Nanobody variants against a Leptospira STAS domain-containing protein

Target, the STAS domain-containing protein from Leptospira: MQELPYEIEQEKVNGTVIVQIKGRMESGPLDKITQTILDEMIAPDRKFLVLDFSELRYISSLGIRMILDVKMSLQKKSKEVALVGVSSSISQVFHLLGLSGAFQFYDSRQDALKYYEENSKK

Starting nanobody (VHH), numbered sequentially along the chain: QVQLQESGGGLVQAGDSLRLSCTTSGSTSGIQTVGWFRQAPGEEREFGASIATVGMKSYADSVKGRFTISRDNAKNTVYLQMNSLKAEDTAVYYCAASLSRRLDDISLFPYWGQGTQVTVSS

This is the structural model for those sequences.
């Protein structure tokens, strides 16, 4: 079987779920990927999701729609999403779509985790 | 009625590589995640790595960067490529399967193989 043009890995740090997407996120079973991420966030003590884009080279409009679906679903449950490591080229796509203000962006996982730790009580 | 068969264990030296295989058979249509757990002498079984049918992977911190999980759907087989093996990787490695998309929660894995011994010597 051909390898997918992307890899997705998850891990947990102090109750925060981190999902790293690598390569080119332009196709695939995006609805099932969305549900897999949301399932990892079901536990009441998992209030924060970090999407790590530091090795993401490309994301399509369908891929961005997946990210928005995850954010909207989590927001309904008072859970938050941050994006980390977004390259300038991908940041420009968010800007062109008018989505720069829709997400919290950080340079690194540590920055996002520090923010969540400091602001989770609000 | 899910059956899991591990293979590929053995005795190797530190720094060597080894590839484990897990073949699933029986009533496999509901399986969403296959993973590897390991148990060192005198310790509890711990998570190593897993892969969901959607391609999402998870790794324990102790093996990240050294181990790679992959899947060949035509063979109903999940592989664990173990590189840069260390003495502390010595354990019985169990293949496990889950009906959940959750990746690393051992309580959600009802199906287990018999295990394969990996011994790493200096």
């Amino acid at each position: 079987m051909q390898e997918l043009p992307y890899e997705i890995e998850q891990e947990k740090v102090n109750g925060t779920v981190i999902v790293q997407i690598k390569g080119r996120m332009e196709s695939g079973p995006l609805d099932k990927i969305t549900q897999t991420i949301l399932d990892e966030m079901i536990a009441p003590d998992r209030k924060f999701l970090v999407l790590d884009f530091s090795e993401l080279r490309y994301i399509s409009s369908l891929g961005i729609r997946m990210i928005l679906d995850v954010k909207m679903s989590l927001q309904k449950k008072s859970k938050e999403v941050a994006l980390v490591g977004v390259s300038s080229s991908i940041s420009q796509v968010f800007h062109l779509l008018g989505l720069s203000g829709a997400f919290q962006f950080y340079d690194s996982r540590q920055d996002a985790l520090k923010y969540y730790e400091e602001n989770s009580k609000k | 009625q899910v059956q899991l068969q591990e293979s590929g264990g053995g005795l190797v030296q530190a720094g060597d590589s080894l590839r484990l295989s897990c073949t699933t058979s029986g009533s496999t249509s509901g399986i969403q995640t296959v993973g590897w757990f390991r148990q060192a002498p005198g310790e509890e079984r711990e998570f190593g790595a897993s892969i969901a049918t959607v391609g999402m992977k998870s790794y324990a911190d102790s093996v990240k960067g050294r181990f790679t999980i992959s899947r060949d759907n035509a063979k109903n087989t999940v592989y664990l490529q173990m590189n840069s093996l260390k003495a502390e990787d010595t354990a019985v490695y169990y293949c496990a399967a889950s009906l959940s998309r959750r990746l690393d929660d051992i309580s959600l894995f009802p199906y287990w193989g018999q295990g394969t011994q990996v011994t790493v010597s200096s």

All structures and outcomes here were computed predictions, and none was tested experimentally.

1. R101N replaced the binder's CDR3 Arg101, which lay against Gln35 and Thr36 of a target helix and formed a salt bridge with Asp39. The variant ranked about level with the starting design, which remained the reference. Asn101 hydrogen-bonded to target Thr36 and Asp39, suggesting that neutral polar contacts could stand in for the charge pair.

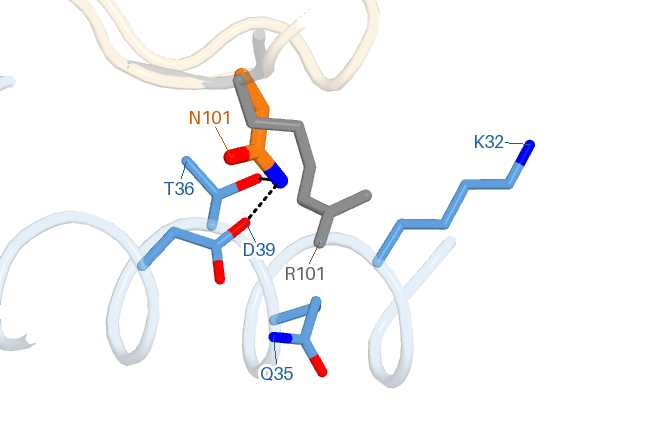
R101N, with the old side chain in gray, the new one in orange, and target Lys32, Gln35, Thr36 and Asp39 in blue. These views use one predicted model apiece and draw its polar contacts as dashes; the text follows the consensus of the predictions, so the two can differ.

2. M56L+K57E changed neighboring CDR2 residues. Met56 touched target Ile8 and Gln10 on a strand and Thr36 and Ile37 on the helix, while Lys57 made backbone-to-backbone hydrogen bonds with Ile8 and Gln10. The pair was predicted to diminish binding greatly and was dropped. The binder could not be placed reliably, leaving the cause, and each substitution's share in it, unresolved.

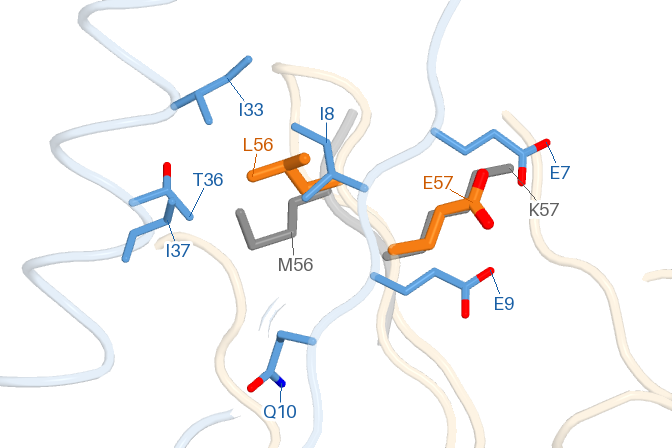
M56L+K57E overlaid on the reference pose, near target Ile8, Gln10, Thr36 and Ile37.

3. G55L added a side chain at CDR2 Gly55, which only grazed target Ile8. This variant ranked lower and was set aside. Its pose was uncertain, so contacts offered no explanation, though the loop may have needed glycine's small size or backbone freedom.

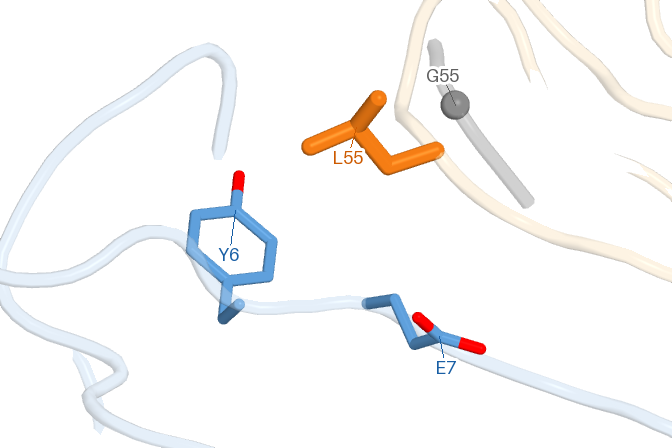
G55L beside target Tyr6 and Glu7.

4. T33V exchanged a hydroxyl for a methyl group at the binder's CDR1 Thr33, which had no consistent contact with the target. The substitution was expected to enhance affinity, and the variant became the reference. Val33 also stayed off the target, but binder Val54 gained packing against target Pro29, as did binder Leu103 against target Glu40. The benefit was probably indirect, perhaps through the positioning of the binding loops.

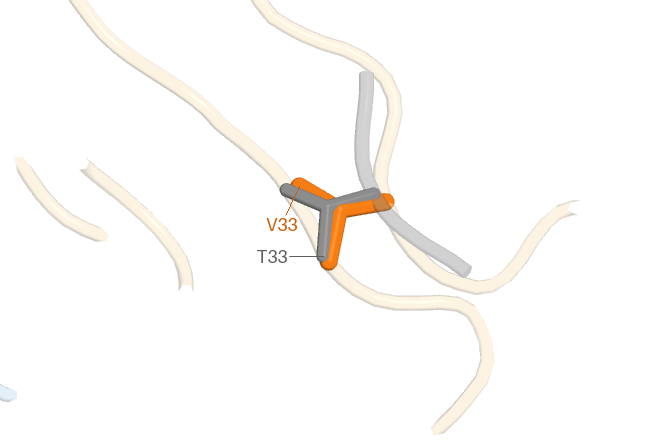
T33V, with no target residue near enough to be shown.

5. D104S removed the charge of CDR3 Asp104, which paired with target Lys12 but also sat near the negatively charged Glu40. Predicted binding was essentially unchanged, and the reference stood. Ser104 hydrogen-bonded to Lys12, while binder Ser58 lost a hydrogen bond to target Gln10 and binder Leu103 lost its packing. Relief of repulsion may have offset these losses and that of the salt bridge.

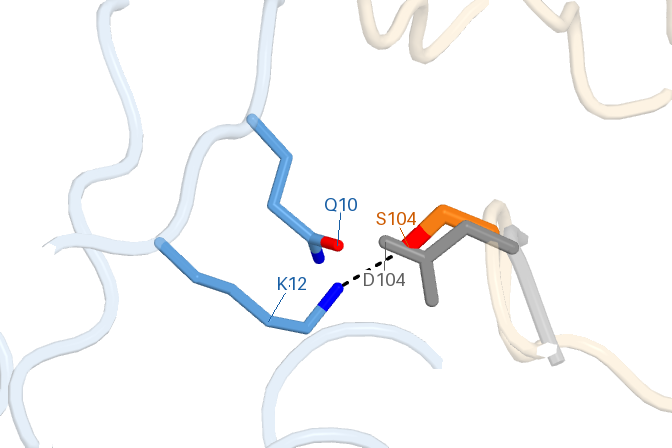
D104S with target Gln10 and Lys12.

6. V54L+Y59I altered CDR2 at Val54, which nestled against target Pro29, Lys32 and Ile33, and at Tyr59, which brushed target Glu9. The combination ranked far lower and was discarded. No dependable pose emerged. Leucine may have fitted valine's site poorly, but the loss of tyrosine could equally have mattered.

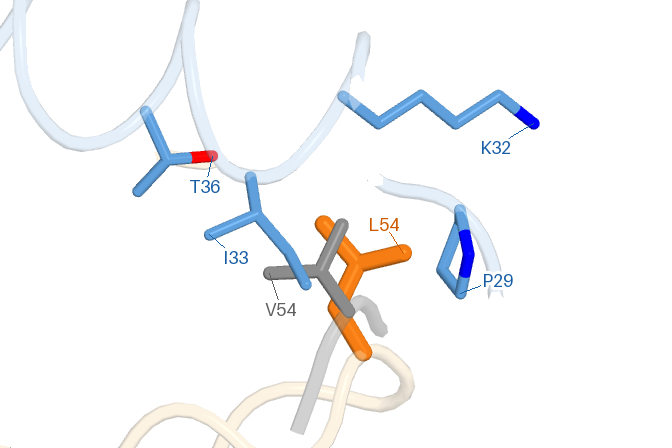
V54L among target Pro29, Lys32, Ile33 and Thr36.

7. G55E put an acidic side chain on CDR2 Gly55, at the fringe of target Ile8. It was expected to reduce affinity, so glycine stayed. Glu55 reached target Leu4, but that contact apparently did not repay the cost of replacing glycine. With both leucine and glutamate disfavored, a constraint on loop shape seemed plausible.

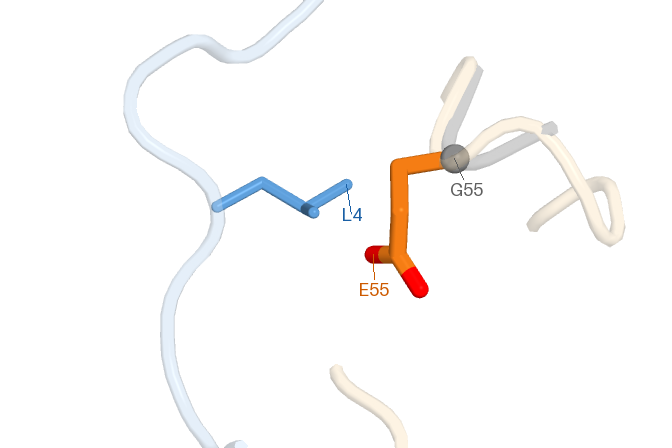
G55E next to target Leu4.

8. S58E lengthened and charged CDR2 Ser58, which touched and hydrogen-bonded to target Gln10. The change was predicted to boost binding strongly and joined T33V in the reference. Glu58 kept both interactions with Gln10 and extended to target Lys12, adding packing and a salt bridge. This fuller engagement of the strand likely outweighed the nearby negative charge of target Glu40 and the loss of binder Leu103's contacts with Gln10 and Glu40.

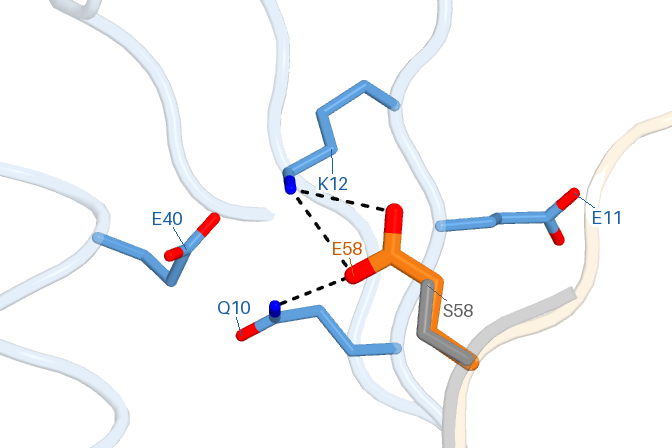
S58E with target Gln10, Glu11, Lys12 and Glu40.

9. V54K introduced a positive charge at CDR2 Val54, which rested on target Pro29, Lys32 and Ile33. A large reduction in affinity was expected, and valine was retained. The model found no trustworthy placement for the binder. A long, charged side chain presumably suited neither the largely nonpolar patch nor its Lys32.

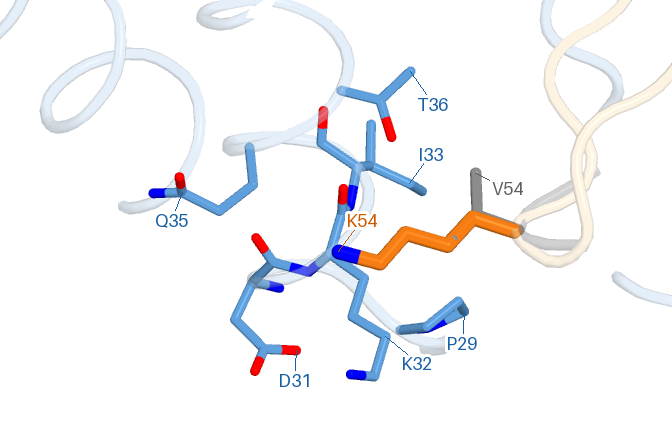
V54K overlaid on the reference pose, near target Pro29, Lys32, Ile33 and Thr36.

10. R101M substituted a nonpolar chain for CDR3 Arg101, which ran along target Gln35, Thr36 and Asp39 and formed a salt bridge with the last. The variant ranked lower and was not kept. Met101 touched target Lys32, Gln35 and Thr36 but no longer Asp39. Unlike asparagine, it offered that carboxylate no polar partner, a likely reason for the difference.

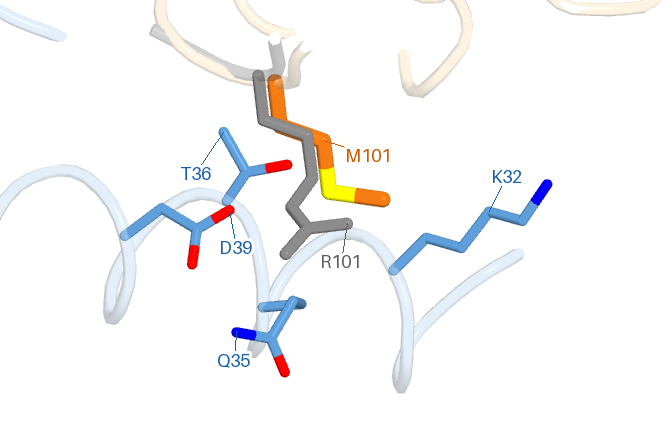
R101M alongside target Lys32, Gln35, Thr36 and Asp39.

11. R101Y placed an aromatic ring at the same CDR3 arginine, the partner of target Asp39. It was predicted to diminish binding, and arginine remained. Tyr101 preserved the packing against target Gln35, Thr36 and Asp39, but no hydrogen bond replaced the salt bridge. Covering this part of the helix seemed insufficient without a polar interaction.

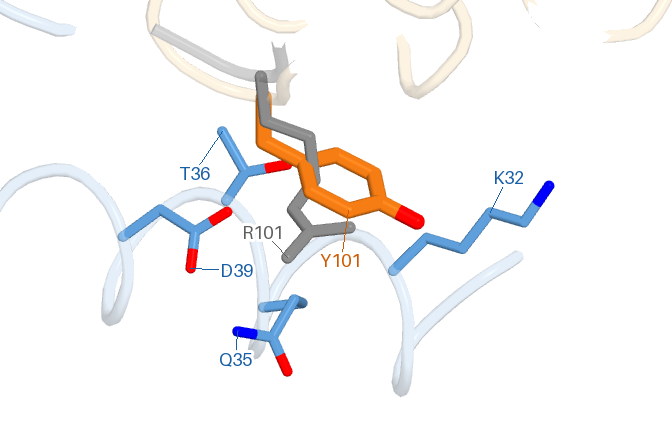
R101Y alongside target Lys32, Gln35, Thr36 and Asp39.

12. G55E+K57R changed CDR2 Gly55, in marginal contact with target Ile8, and Lys57, whose backbone paired with target Ile8 and Gln10. Together they ranked lower, leaving the reference in place. Glu55 again met target Leu4, and Arg57 maintained the backbone pairing. Since G55E alone had also ranked lower, it was the more likely cause.

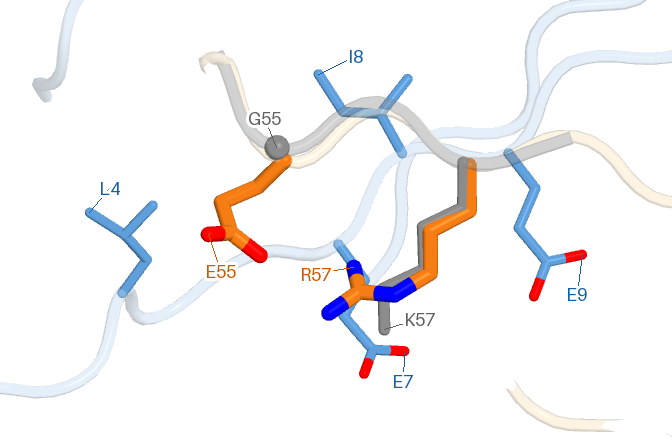
G55E+K57R with target Leu4, Glu7, Ile8 and Glu9.

13. Q32E+K57R replaced the binder's CDR1 Gln32, which lacked a lasting target contact, and CDR2 Lys57, backbone-bonded to target Ile8 and Gln10. The pair was expected to enhance affinity, and both substitutions entered the reference. Binder Glu32 formed a salt bridge with target Lys32, while Arg57 held the same backbone bonds. The new charge pair was a plausible explanation, although neither substitution was tested alone.

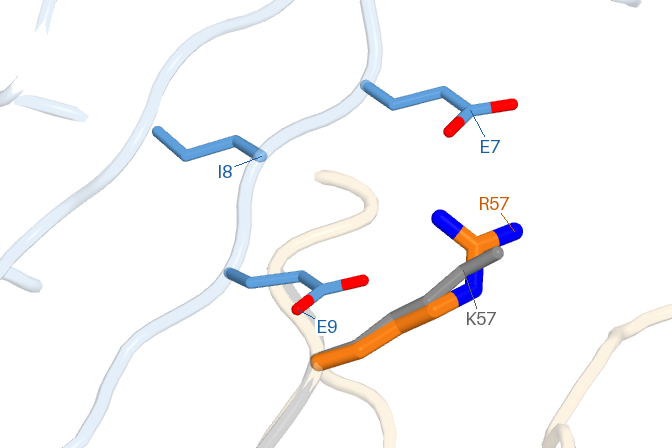
K57R beside target Glu7, Ile8 and Glu9.

14. T53V+M56I altered CDR2 Thr53, which skimmed target Lys32, and Met56, which spanned target Ile8, Gln10 and Thr36. Binding was predicted to diminish, and neither substitution was kept. Val53 made no regular target contact and Ile56 lost Gln10, although binder Leu103 regained a backbone hydrogen bond to target Glu40. Isoleucine's shorter reach may have contributed, but its effect could not be separated from that of T53V.

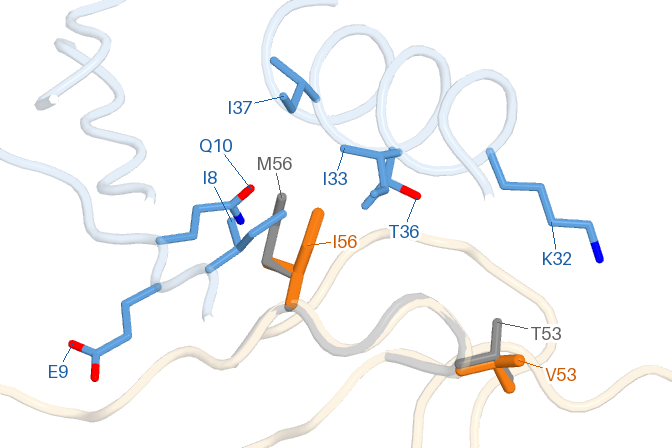
T53V+M56I near target Ile8, Gln10, Lys32 and Thr36.

15. E58H replaced CDR2 Glu58, which hydrogen-bonded to target Gln10 and formed a salt bridge with Lys12. This variant ranked far lower, so glutamate stayed. His58 bonded to the Gln10 backbone and touched target Gln10 and Glu11, but lost Lys12. Binder Met56 and Tyr59 picked up target Glu9, and the binder's Leu103 backbone bonded to target Glu40, yet these gains apparently could not replace the interaction with Lys12.

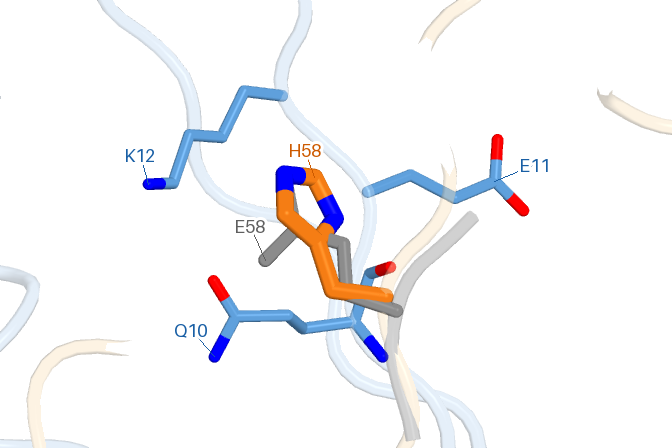
E58H with target Gln10, Glu11 and Lys12.

16. M56L introduced a branched side chain at CDR2 Met56, which linked target Ile8 and Gln10 on the strand with Thr36 on the helix. It was expected to reduce affinity sharply and was not adopted. Leu56 touched only strand residues Ile8, Glu9 and Gln10. Binder Arg101 and Arg102 lost their packing against target Asp39, and binder framework Asp61 came near the like-charged target Glu11. Methionine's long, flexible chain probably helped seat the binder against strand and helix together.

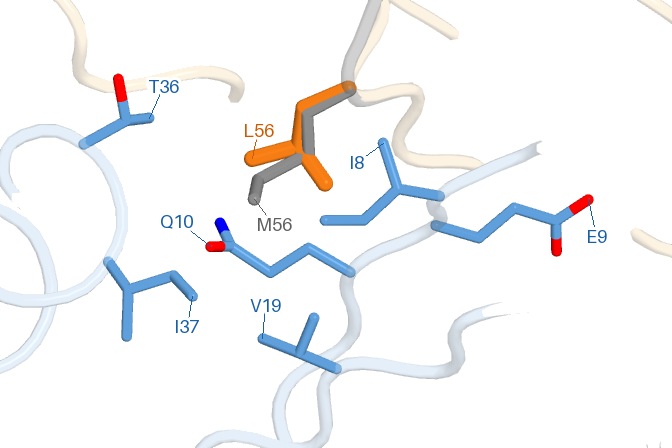
M56L among target Ile8, Glu9, Gln10, Val19, Thr36 and Ile37.

The best design overall was variant 13, which carried Q32E+T33V+K57R+S58E and ranked far higher than the start.

Its sequence: QVQLQESGGGLVQAGDSLRLSCTTSGSTSGIEVVGWFRQAPGEEREFGASIATVGMREYADSVKGRFTISRDNAKNTVYLQMNSLKAEDTAVYYCAASLSRRLDDISLFPYWGQGTQVTVSS

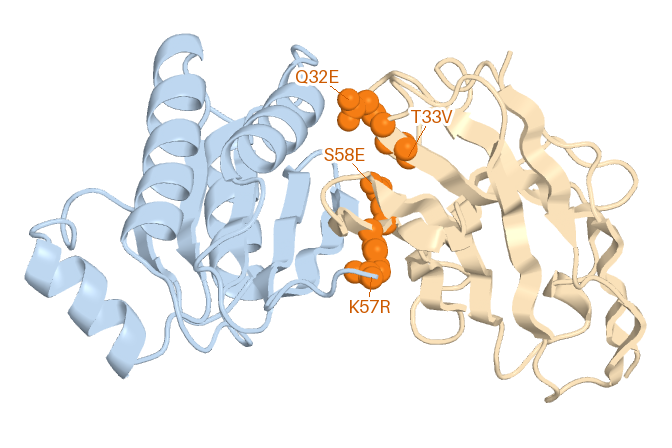
The whole final complex, with the target in pale blue, the binder in pale orange and the side chains changed from the start as orange spheres.

The predictions favored a binder that engaged the target's strand and helix together, largely through CDR2. That meant a compact, nonpolar valine at binder position 54 against target Pro29, Lys32 and Ile33, and methionine at 56 reaching target Ile8, Gln10 and Thr36. Position 57 paired its backbone with the strand as either lysine or arginine. Glutamate at 58, facing target Gln10 and Lys12, gave the largest predicted gain.

Around this core, the favored design matched the target's charges. Binder Glu32 faced target Lys32, framework Lys64 faced target Glu9 and Glu11, and CDR3 Arg102 faced target Glu40. Position 101 preferred a polar partner for target Asp39, either arginine or asparagine, while 104 accepted aspartate or serine opposite target Lys12. Valine at binder position 33 appeared to help indirectly. The predictions argued against replacing Gly55, and against lysine at 54, leucine at 56, histidine at 58, and methionine or tyrosine at 101.